The surface this binder covers on ParE, a plasmid stabilization system protein from Treponema, is mostly helical, with a strand along one edge. It mixes acidic side chains with aromatic and aliphatic ones.

The target sequence: MNNFKVSYTKKAEADLDRIYDFVANEYHNLNAAVRLLQQLTKAVDDLSFMADSYHHFQEEPYLSEGIRYFSEGKYSVFYKIIDDTAYVIRIVPGAIDLLKALSEIV

The starting nanobody: QVQLQESGGGLVQAGGSLRLSCAASGSIASALLVGWYRQAPGKEREFVAAIRRSGKTNYADSVKGRFTISRDNAKNTVYLQMNSLKPEDTAVYYCAVLLQYSSGPLYWGQGTQVTVSS

The predicted pose of the binder on its target:
């Protein structure tokens, strides 16, 4: 199993902020919002040893571009590997239009 | 890793003001969240305020309108301006940081005592 550096794109960072806002504001639960950030960033950090273990996203052009993904709770994390680094591209709710979310990157 | 040191606590009369500071040993510019929690004797530690990397802020209802969180990334410092203090604000105040790349626990300072007398 390879070791990978992990990096977030600016869009993925913004996704985390939106997720925090949703839980903090819509559910009025600031402690839960912090815990969700801890959960998601822990799962992303594990890409340091898991990045090559998750499936590729099967829709073109993302399949050809090497986009991979995994689920953590109700969220899907999309990333790609370039050299020794896993770049986290999007973190989005699993029930949304994933093709639309990904199209805002490409 | 980051080490945190709070200062600015003390004794103040009800209606008064205090400004807490939290100095960090590393850059907090990239932290996902920097915040303040408090713990009164016999109670659980509770969320007070947070400022996120984006600059957006959140406050517990009990302090909204009276407390203001801010940060100075050049000084690696976060502040809590506490106005219109009440006896129920008496607690040990803790600075906390959530890092993007060392995820898991929040990093905590040692705490600073705030005591509000009538």
């Amino acid at each position: 199993m390879n070791n990978f550096k992990v990096s977030y794109t600016k869009k993925a960072e913004a996704d985390l902020d939106r997720i925090y806002d949703f839980v903090a504001n819509e559910y009025h639960n600031l402690n839960a919002a912090v815990r969700l950030l801890q959960q998601l960033t822990k799962a992303v950090d594990d890409l340091s040893f898991m990045a090559d273990s998750y499936h590729h996203f099967q829709e073109e052009p993302y399949l050809s571009e090497g986009i991979r993904y995994f689920s953590e709770g109700k969220y899907s994390v999309f990333y790609k590997i370039i050299d020794d680094t896993a770049y986290v591209i999007r973190i989005v709710p699993g029930a949304i239009d994933l093709l639309k979310a990904l199209s805002e990157i490409v | 890793q980051v080490q945190l040191q709070e200062s600015g606590g003390g004794l103040v009369q009800a209606g008064g003001s205090l400004r807490l500071s939290c100095a960090a040993s590393g850059s907090i510019a990239s932290a996902l969240l920097v915040g303040w929690y408090r713990q009164a004797p016999g109670k659980e530690r509770e969320f007070v305020a947070a400022i996120r990397r984006s600059g957006k802020t959140n406050y517990a209802d009990s302090v909204k309108g009276r407390f203001t969180i801010s940060r100075d990334n050049a000084k690696n410092t976060v502040y809590l301006q506490m106005n219109s203090l009440k006896p129920e604000d008496t607690a040990v105040y803790y600075c906390a940081v959530l890092l993007q790349y060392s995820s898991g626990p929040l990093y905590w300072g040692q705490g600073t005592q705030v005591t509000v007398s009538s």

Structures and changes in binding are all computed here, and none is confirmed by measurement. Numbering is sequential along each chain, with no antibody scheme applied. Every substitution is in the binder, and each candidate is built on and compared with the best design so far, the incumbent.

At the start, the binder's CDR2 faces the target's Glu13, Asp17, Tyr20 and Asp21. CDR1 meets the target's Leu16 and Tyr20, while CDR3 reaches the strand at Tyr8 and the helix running through Leu37, Gln38, Thr41 and Asp45.

How does Asn58→Ile + Gln100→Arg + Ser103→Pro + Gly104→Asp fare against the starting design? Far worse, by prediction. No reliable pose emerges. Isoleucine cannot copy Asn58's hydrogen bond to the target's Tyr20, and proline lacks the hydroxyl Ser103 offers near the target's Thr41 and Asp45. Proline and aspartate may also constrain CDR3, but no single cause can be separated.

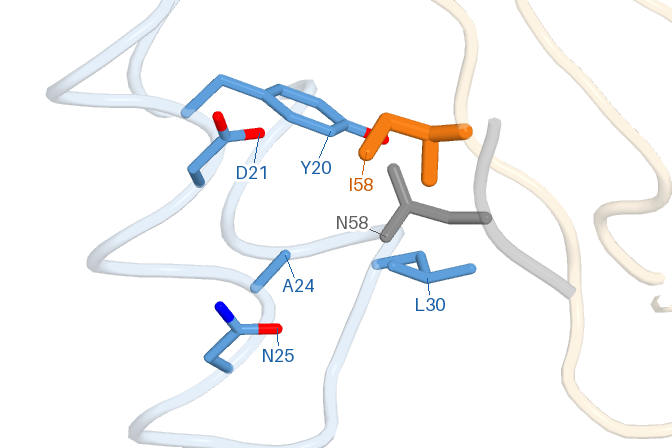
Asn58→Ile near the target's Tyr20 and Leu30, with the old side chain gray, the new one orange and target residues blue. The close-ups each come from a single predicted structure, whose polar contacts are dashed; the text counts only contacts that most of the models share.

Does Tyr101→Val + Ser103→Thr hold onto the target as well as the incumbent? No, its predicted hold is much weaker, and the model cannot place it with confidence. Valine gives up the ring that lay against the target's Ser7 and Tyr8. Threonine keeps a hydroxyl, but its extra methyl may crowd the approach to the target's Thr41 and Asp45.

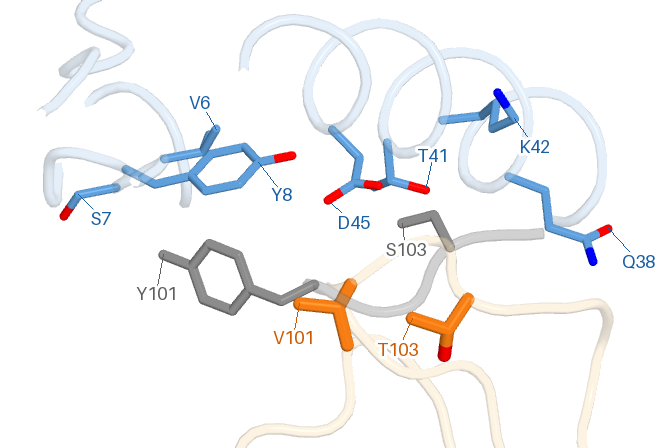
Tyr101→Val + Ser103→Thr with the target's Tyr8, Thr41 and Asp45.

What is the impact of Leu32→Arg + Tyr59→Phe + Tyr101→Asp + Ser103→Thr? Predicted binding strength falls sharply. With no dependable pose, we can only reason from the old contacts. Charges replace both the leucine resting on the target's Leu16 and the ring on its strand, and threonine again occupies 103. Tyr59 was only marginally involved.

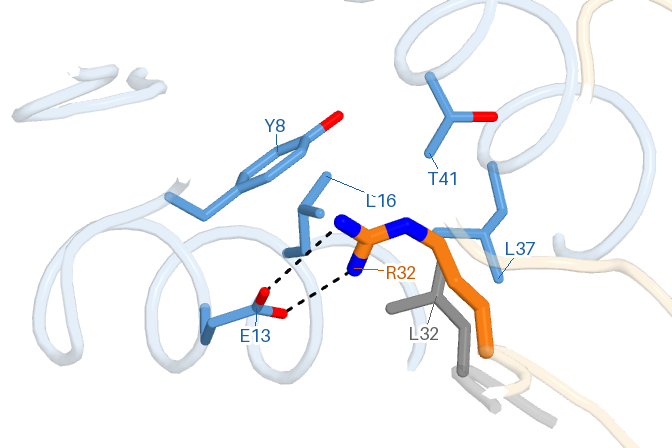
Leu32→Arg near the target's Glu13, Leu16 and Leu37.

Should we prioritize Gln100→Arg + Ser103→Gly + Pro105→Lys? Yes, predicted binding rises, and this candidate becomes the incumbent. Arg100 still lies against the target's Tyr8 and turns a hydrogen bond with its Glu13 into a salt bridge. Gly103 gives up serine's contacts but bonds to the target's Asp45 through the backbone, as Tyr101 now does too. Lys105, like the proline, only grazes the target. Charge pairing and a more pliable loop could both contribute.

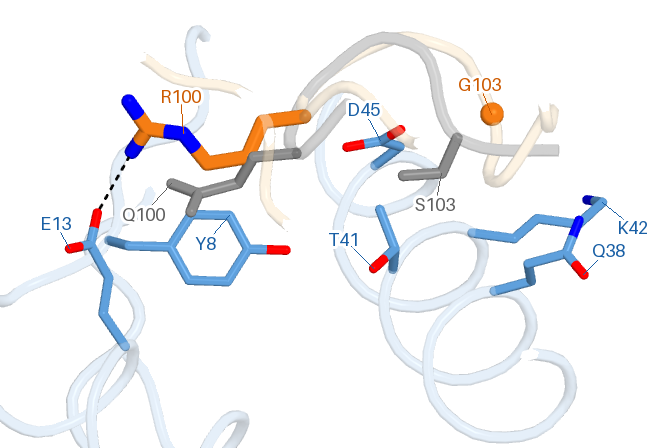
Gln100→Arg + Ser103→Gly with the target's Tyr8, Glu13 and Asp45.

How does Leu33→Tyr + Lys56→Arg compare with the incumbent? It is predicted to fare about equally, so the incumbent stays. Tyr33 keeps leucine's contacts with the target's Tyr20 and Leu37 and adds Val34, but the binder's framework Phe47 loses Val34. Arg56 pairs with the target's Asp21 alone, whereas lysine also reached Asp17, and the binder's Asn58 loses its hydrogen bond. Gains and losses may cancel.

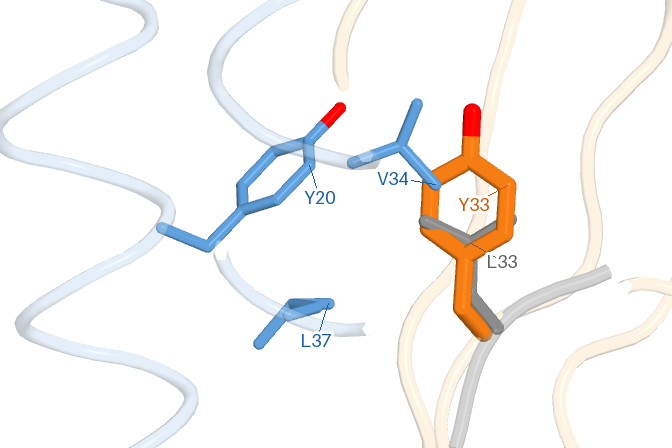
Leu33→Tyr among the target's Tyr20, Val34 and Leu37.

Is the target held as well after Leu32→Arg + Asn58→Leu + Leu98→Ser + Gly104→Asp? No, the computed hold is far poorer, with no settled pose. Serine is too small and polar to reproduce Leu98's packing on the target's Leu37 and Gln38. Aspartate adds a charge where Gly104's backbone bonded to that Gln38, possibly too near the target's Asp45. The changes at 32 and 58 may add to the cost.

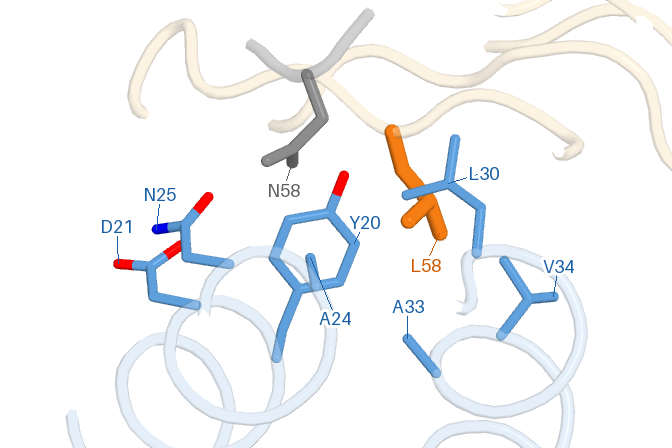
Asn58→Leu near the target's Tyr20 and Leu30.

What does Arg52→Ile + Arg53→Lys + Tyr101→His + Gly104→His do to binding strength? It is predicted to decrease. Ile52 touches the target's Asp17 and Tyr20 but forfeits the salt bridges to Asp17 and Asp21, while Lys53 preserves the one to Glu13. His101 leaves the target's strand. His104 adds contact with the target's Lys42, yet the backbone at binder positions 102 and 103 lets go of Asp45. Both loops lose polar contacts, which plausibly explains the decline.

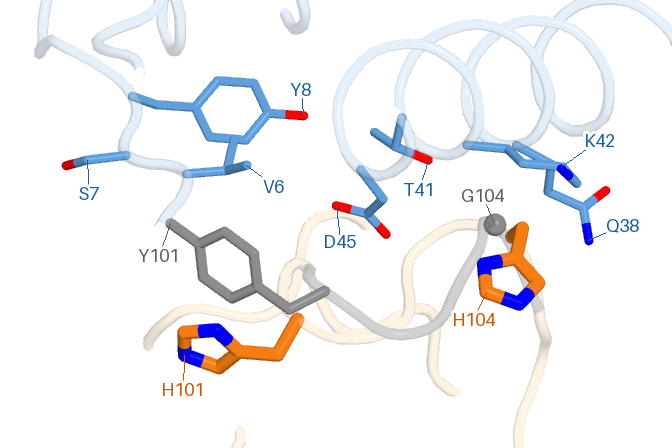
Gly104→His + Tyr101→His with the target's Tyr8, Gln38, Lys42 and Asp45.

Is Arg52→Ser + Arg100→Tyr + Tyr101→Ile + Gly104→Tyr worth making ahead of the incumbent? No, predicted binding drops steeply. The pose shifts, with Tyr104 reaching the target's Tyr8, Glu13, Leu16 and Thr41, and Ile101 finding no stable partner. The salt bridges from both replaced arginines disappear, and the new aromatic contacts apparently do not make up for them.

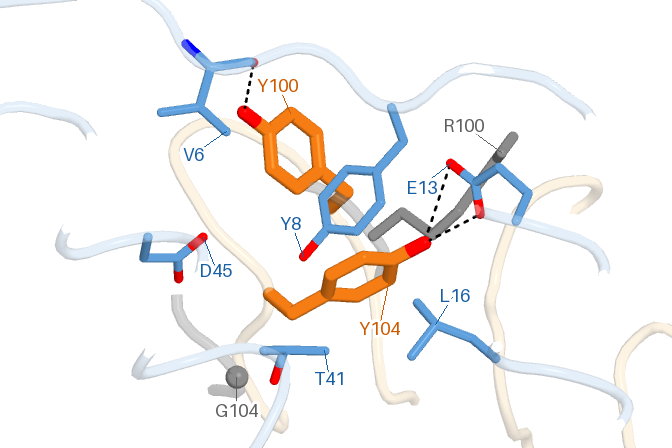
Gly104→Tyr + Arg100→Tyr near the target's Tyr8, Glu13 and Thr41, with the old binder overlaid on the candidate's pose.

How well does Leu32→Phe + Ser102→Asp + Lys105→Arg fare? Worse than the incumbent, in the model. Phe32 stays on the target's Leu16 but trades Thr41 for Leu37, and position 105 remains peripheral. The backbone bonds from binder positions 101 and 102 to the target's Asp45 are lost. The larger ring may nudge CDR3 aside, or the aspartate may disturb it locally.

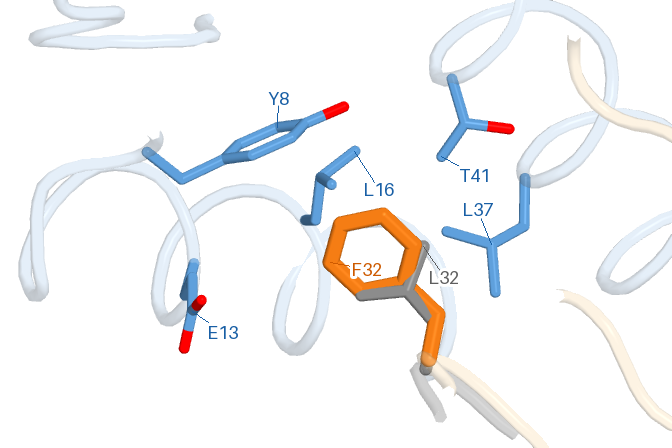
Leu32→Phe near the target's Leu16, Leu37 and Thr41.

Does the binder keep its grip with Leu33→Asn + Ser102→Arg? No, it is expected to hold much less well. Asn33 leaves the target's Leu37 and only brushes Tyr20, and the binder's Leu32, Phe47 and Asn58 lose contacts too. Arg102 forms no salt bridge with the target's Asp45, despite the opposite charge, and loses serine's backbone bond. A small polar group at 33 probably suits its hydrophobic surroundings poorly.

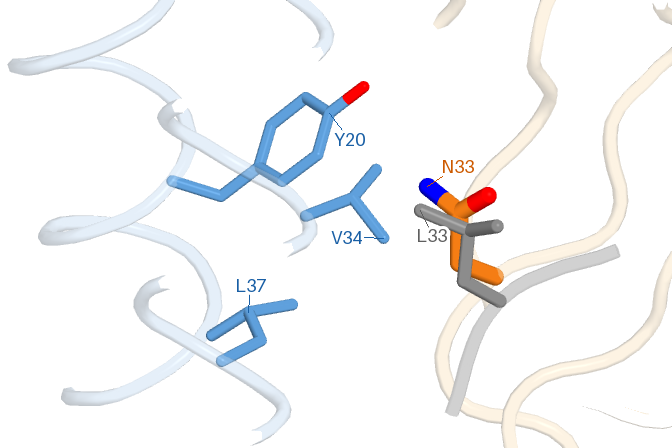
Leu33→Asn among the target's Tyr20, Val34 and Leu37.

What effect does Leu32→Asn + Lys56→Arg + Tyr101→Phe + Ser102→Glu have? Predicted binding strength increases, making this the incumbent. Asn32 exchanges packing on the target's Leu16 and Thr41 for a hydrogen bond to Thr41, which the binder's Leu98 now touches as well. Arg56 lies along the target's Asp17 and pairs with Asp21. Yet Phe101 and Glu102 lose their predecessors' bonds and barely reach the target's Asp45, so the contacts explain the gain only partly.

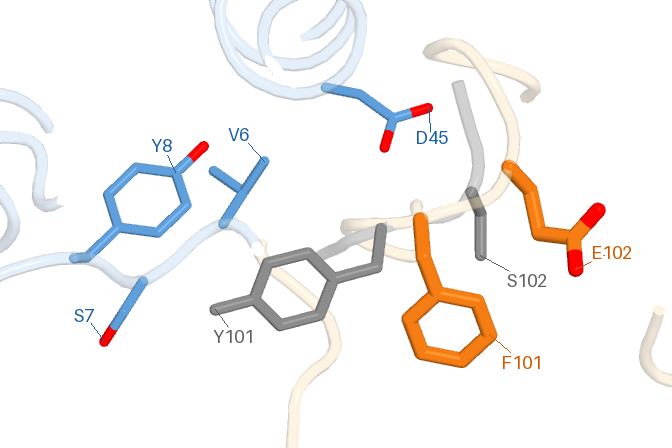
Tyr101→Phe + Ser102→Glu with the target's Val6, Tyr8 and Asp45.

Should Arg53→Tyr + Asn58→Thr move to the front of the queue? Yes, binding is computed to rise, and the pair is carried into the next incumbent. Tyr53 rests on the target's Glu13 where arginine made a salt bridge. Thr58 stays against the target's Tyr20 without asparagine's hydrogen bond, and the binder's Leu33 loses Tyr20. These contacts do not explain the improvement, though they suggest neither polar bond is essential.

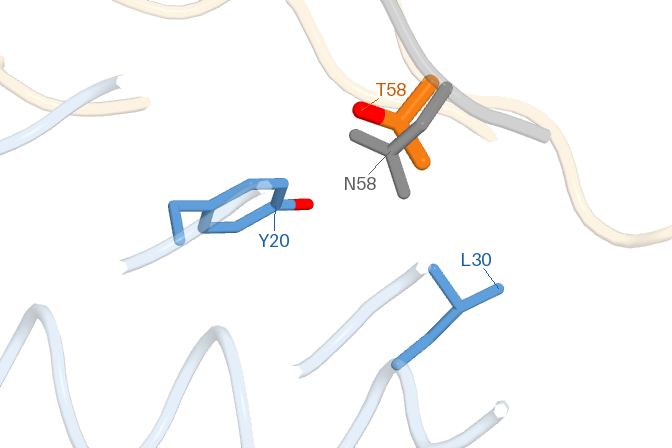
Asn58→Thr beside the target's Tyr20 and Leu30.

Where does Arg52→Tyr + Ser54→Gly + Leu98→Val + Leu106→Ala stand against the incumbent? Far below it in predicted binding, and without a credible pose. Tyrosine cannot supply Arg52's charge to the target's Asp17 and Asp21, and glycine removes Ser54's hydroxyl beside Asp17. Valine shortens the side chain covering the target's Leu37, Gln38 and Thr41. Leu106 had little contact to lose.

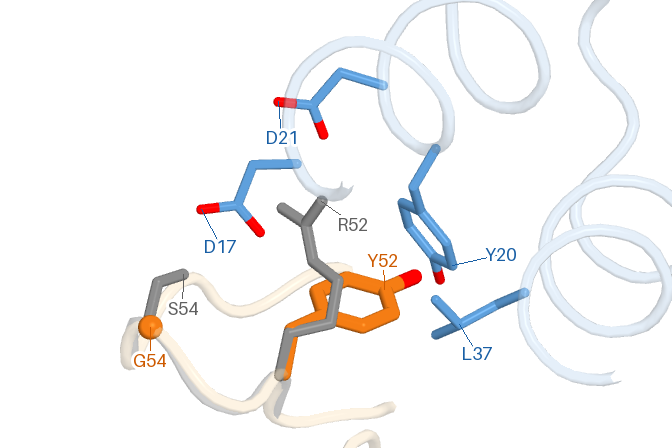
Arg52→Tyr + Ser54→Gly near the target's Asp17, Tyr20 and Asp21, with the candidate overlaid on the incumbent's pose.

Does Leu33→Asp + Tyr59→Trp + Leu106→Asn hold on as firmly as before? No, predicted binding is far weaker, and the placement is uncertain. Tyr59 and Leu106 only skimmed the target, whereas Leu33 sat against its Val34 and Leu37. Burying a carboxylate there is costly, which makes Asp33 the likeliest cause.

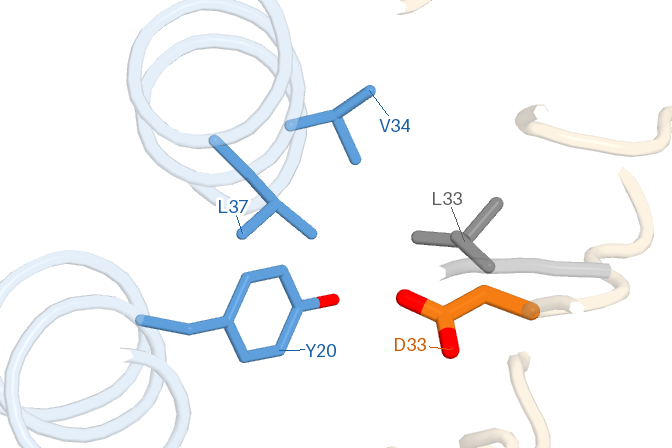
Leu33→Asp near the target's Tyr20, Val34 and Leu37.

How does binding respond to Asn32→Arg + Tyr53→Arg + Thr58→Asn + Gly104→Ser? Its modelled strength decreases greatly. Arg32 gains a salt bridge to the target's Glu13 but gives up asparagine's hydrogen bonds to Tyr8 and Thr41, and the restored Arg53 scarcely reaches Glu13. Asn58 regains its bond to the target's Tyr20, and Ser104 adds packing on Gln38 and Lys42. The binder's Leu33 slips off the target's Leu37, while Arg52 and Arg56 each lose some contact with Asp17. The new contacts seem to come at the expense of established ones.

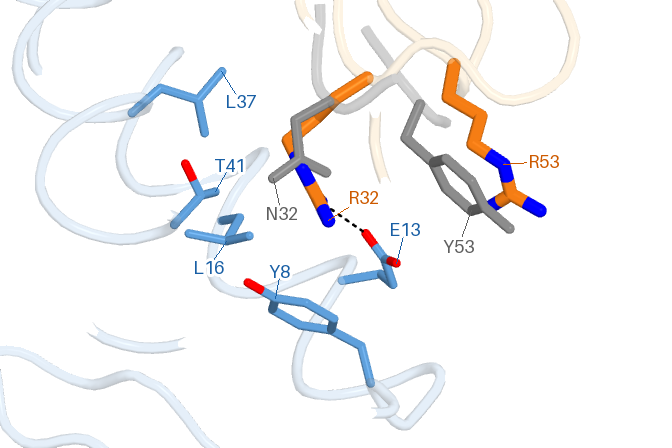
Asn32→Arg + Tyr53→Arg with the target's Tyr8, Glu13 and Thr41.

Would we give priority to Leu33→Ile + Arg52→Ile + Arg56→Glu + Leu98→Val? No, expected binding falls a long way, and no convincing complex forms. Both arginines paired with the target's Asp17 and Asp21, and now one is neutral and the other probably repelled. The two leucines against the target's Leu37 also change shape, though the charge changes look like the larger problem.

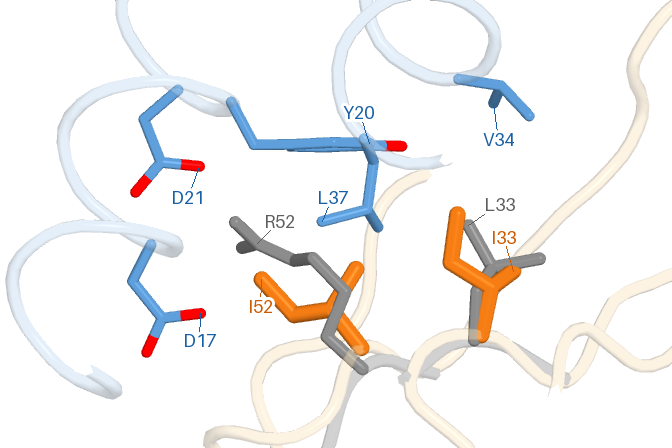
Arg52→Ile + Leu33→Ile near the target's Asp17, Asp21 and Leu37, with the candidate overlaid on the incumbent's pose.

How does the binder fare with Arg56→Lys + Leu98→Tyr? Much worse by prediction, with no trustworthy pose. Lysine at 56 paired with the target's Asp17 and Asp21 in an earlier incumbent, so suspicion falls on Tyr98. Its rigid ring may not fit where leucine nestled against the target's Leu37, Gln38 and Thr41.

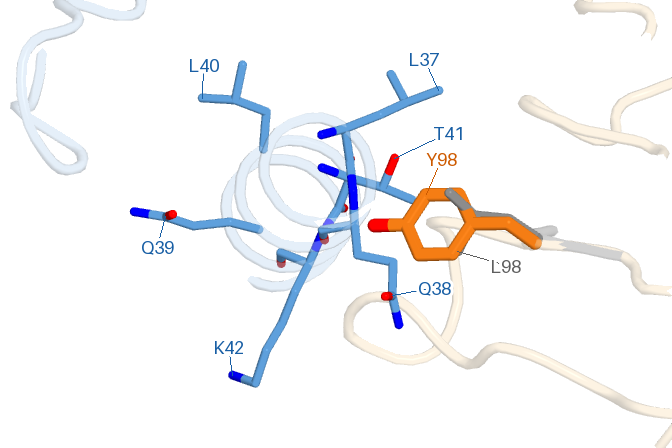
Leu98→Tyr near the target's Leu37, Gln38 and Thr41, with the candidate overlaid on the incumbent's pose.

Is the hold maintained with Arg52→Tyr + Leu99→Ile + Arg100→Tyr? No, it is predicted to weaken greatly. The binder adopts a different pose, in which Tyr100 leaves the target's Tyr8 and Glu13 for Leu16, Asp17, Leu37 and Thr41. Tyr52 offers the target's Asp21 a hydrogen bond in place of a salt bridge, and position 99 loses its faint contact. Once again, replacing both arginines moves the binder, suggesting that they help set its orientation.

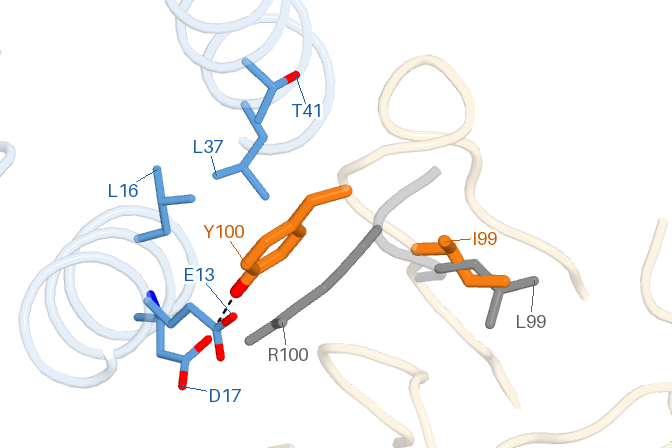
Arg100→Tyr + Leu99→Ile near the target's Glu13, Leu16 and Thr41, with the old binder overlaid on the candidate's pose.

What is the impact of Asn32→Leu + Leu33→Trp + Leu98→Arg + Gly103→Val? Predicted binding strength drops sharply, and the pose is left unresolved. Leucine at 32 was tolerated earlier, though it cannot make asparagine's side-chain hydrogen bonds. Trp33 brings bulk and Arg98 a charge to the patch around the target's Leu37. Val103 puts a branched side chain where the backbone approached the target's Asp45. Any of these could interfere.

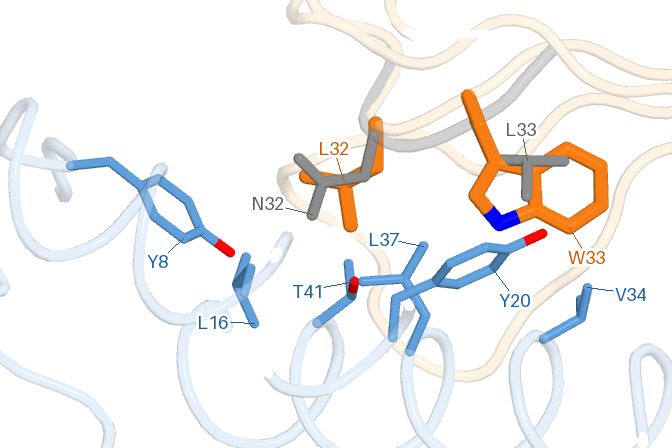
Asn32→Leu + Leu33→Trp near the target's Tyr8, Val34, Leu37 and Thr41, with the candidate overlaid on the incumbent's pose.

The best design overall is the incumbent established by Arg53→Tyr + Asn58→Thr. It also carries Leu32→Asn, Lys56→Arg, Gln100→Arg, Tyr101→Phe, Ser102→Glu, Ser103→Gly and Pro105→Lys. It is predicted to bind far better than the start, with a confidently modelled interface.

Its sequence: QVQLQESGGGLVQAGGSLRLSCAASGSIASANLVGWYRQAPGKEREFVAAIRYSGRTTYADSVKGRFTISRDNAKNTVYLQMNSLKPEDTAVYYCAVLLRFEGGKLYWGQGTQVTVSS

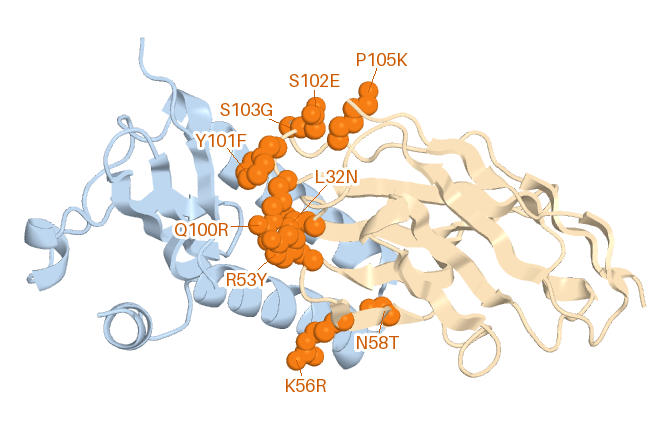
The whole final complex, with the target pale blue, the binder pale orange and the side chains that differ from the start as orange spheres.

So what does this target want? Since substitutions always came in groups, the role of each position is an inference. The predictions favor positive charge facing the acidic side chains: the binder's Arg52 and Arg56 against the target's Asp17 and Asp21, supported by Ser54, and Arg100 against the target's Glu13 and Tyr8. The binder's Tyr53 and Thr58 can simply rest on the target's Glu13 and Tyr20.

They favor hydrophobic packing on the target's Leu30, Val34 and Leu37, supplied by the binder's Leu33, Phe47 and Leu98. Tyrosine appears tolerable at 33, but every candidate replacing Leu98 does far worse. Nearby, the binder's Asn32 provides hydrogen bonds to the target's Tyr8 and Thr41.

In CDR3, they favor a phenylalanine or tyrosine ring at 101, where the final design's Phe101 lies against the target's Val6, Tyr8 and Asp45. They also favor glycines at 103 and 104, whose backbones bond to the target's Asp45 and Gln38.

They weigh against removing the charge at 52, tyrosine at 100, arginine at 32, small polar or acidic groups at 33, branched residues or proline at 103, and any side chain tried at 104.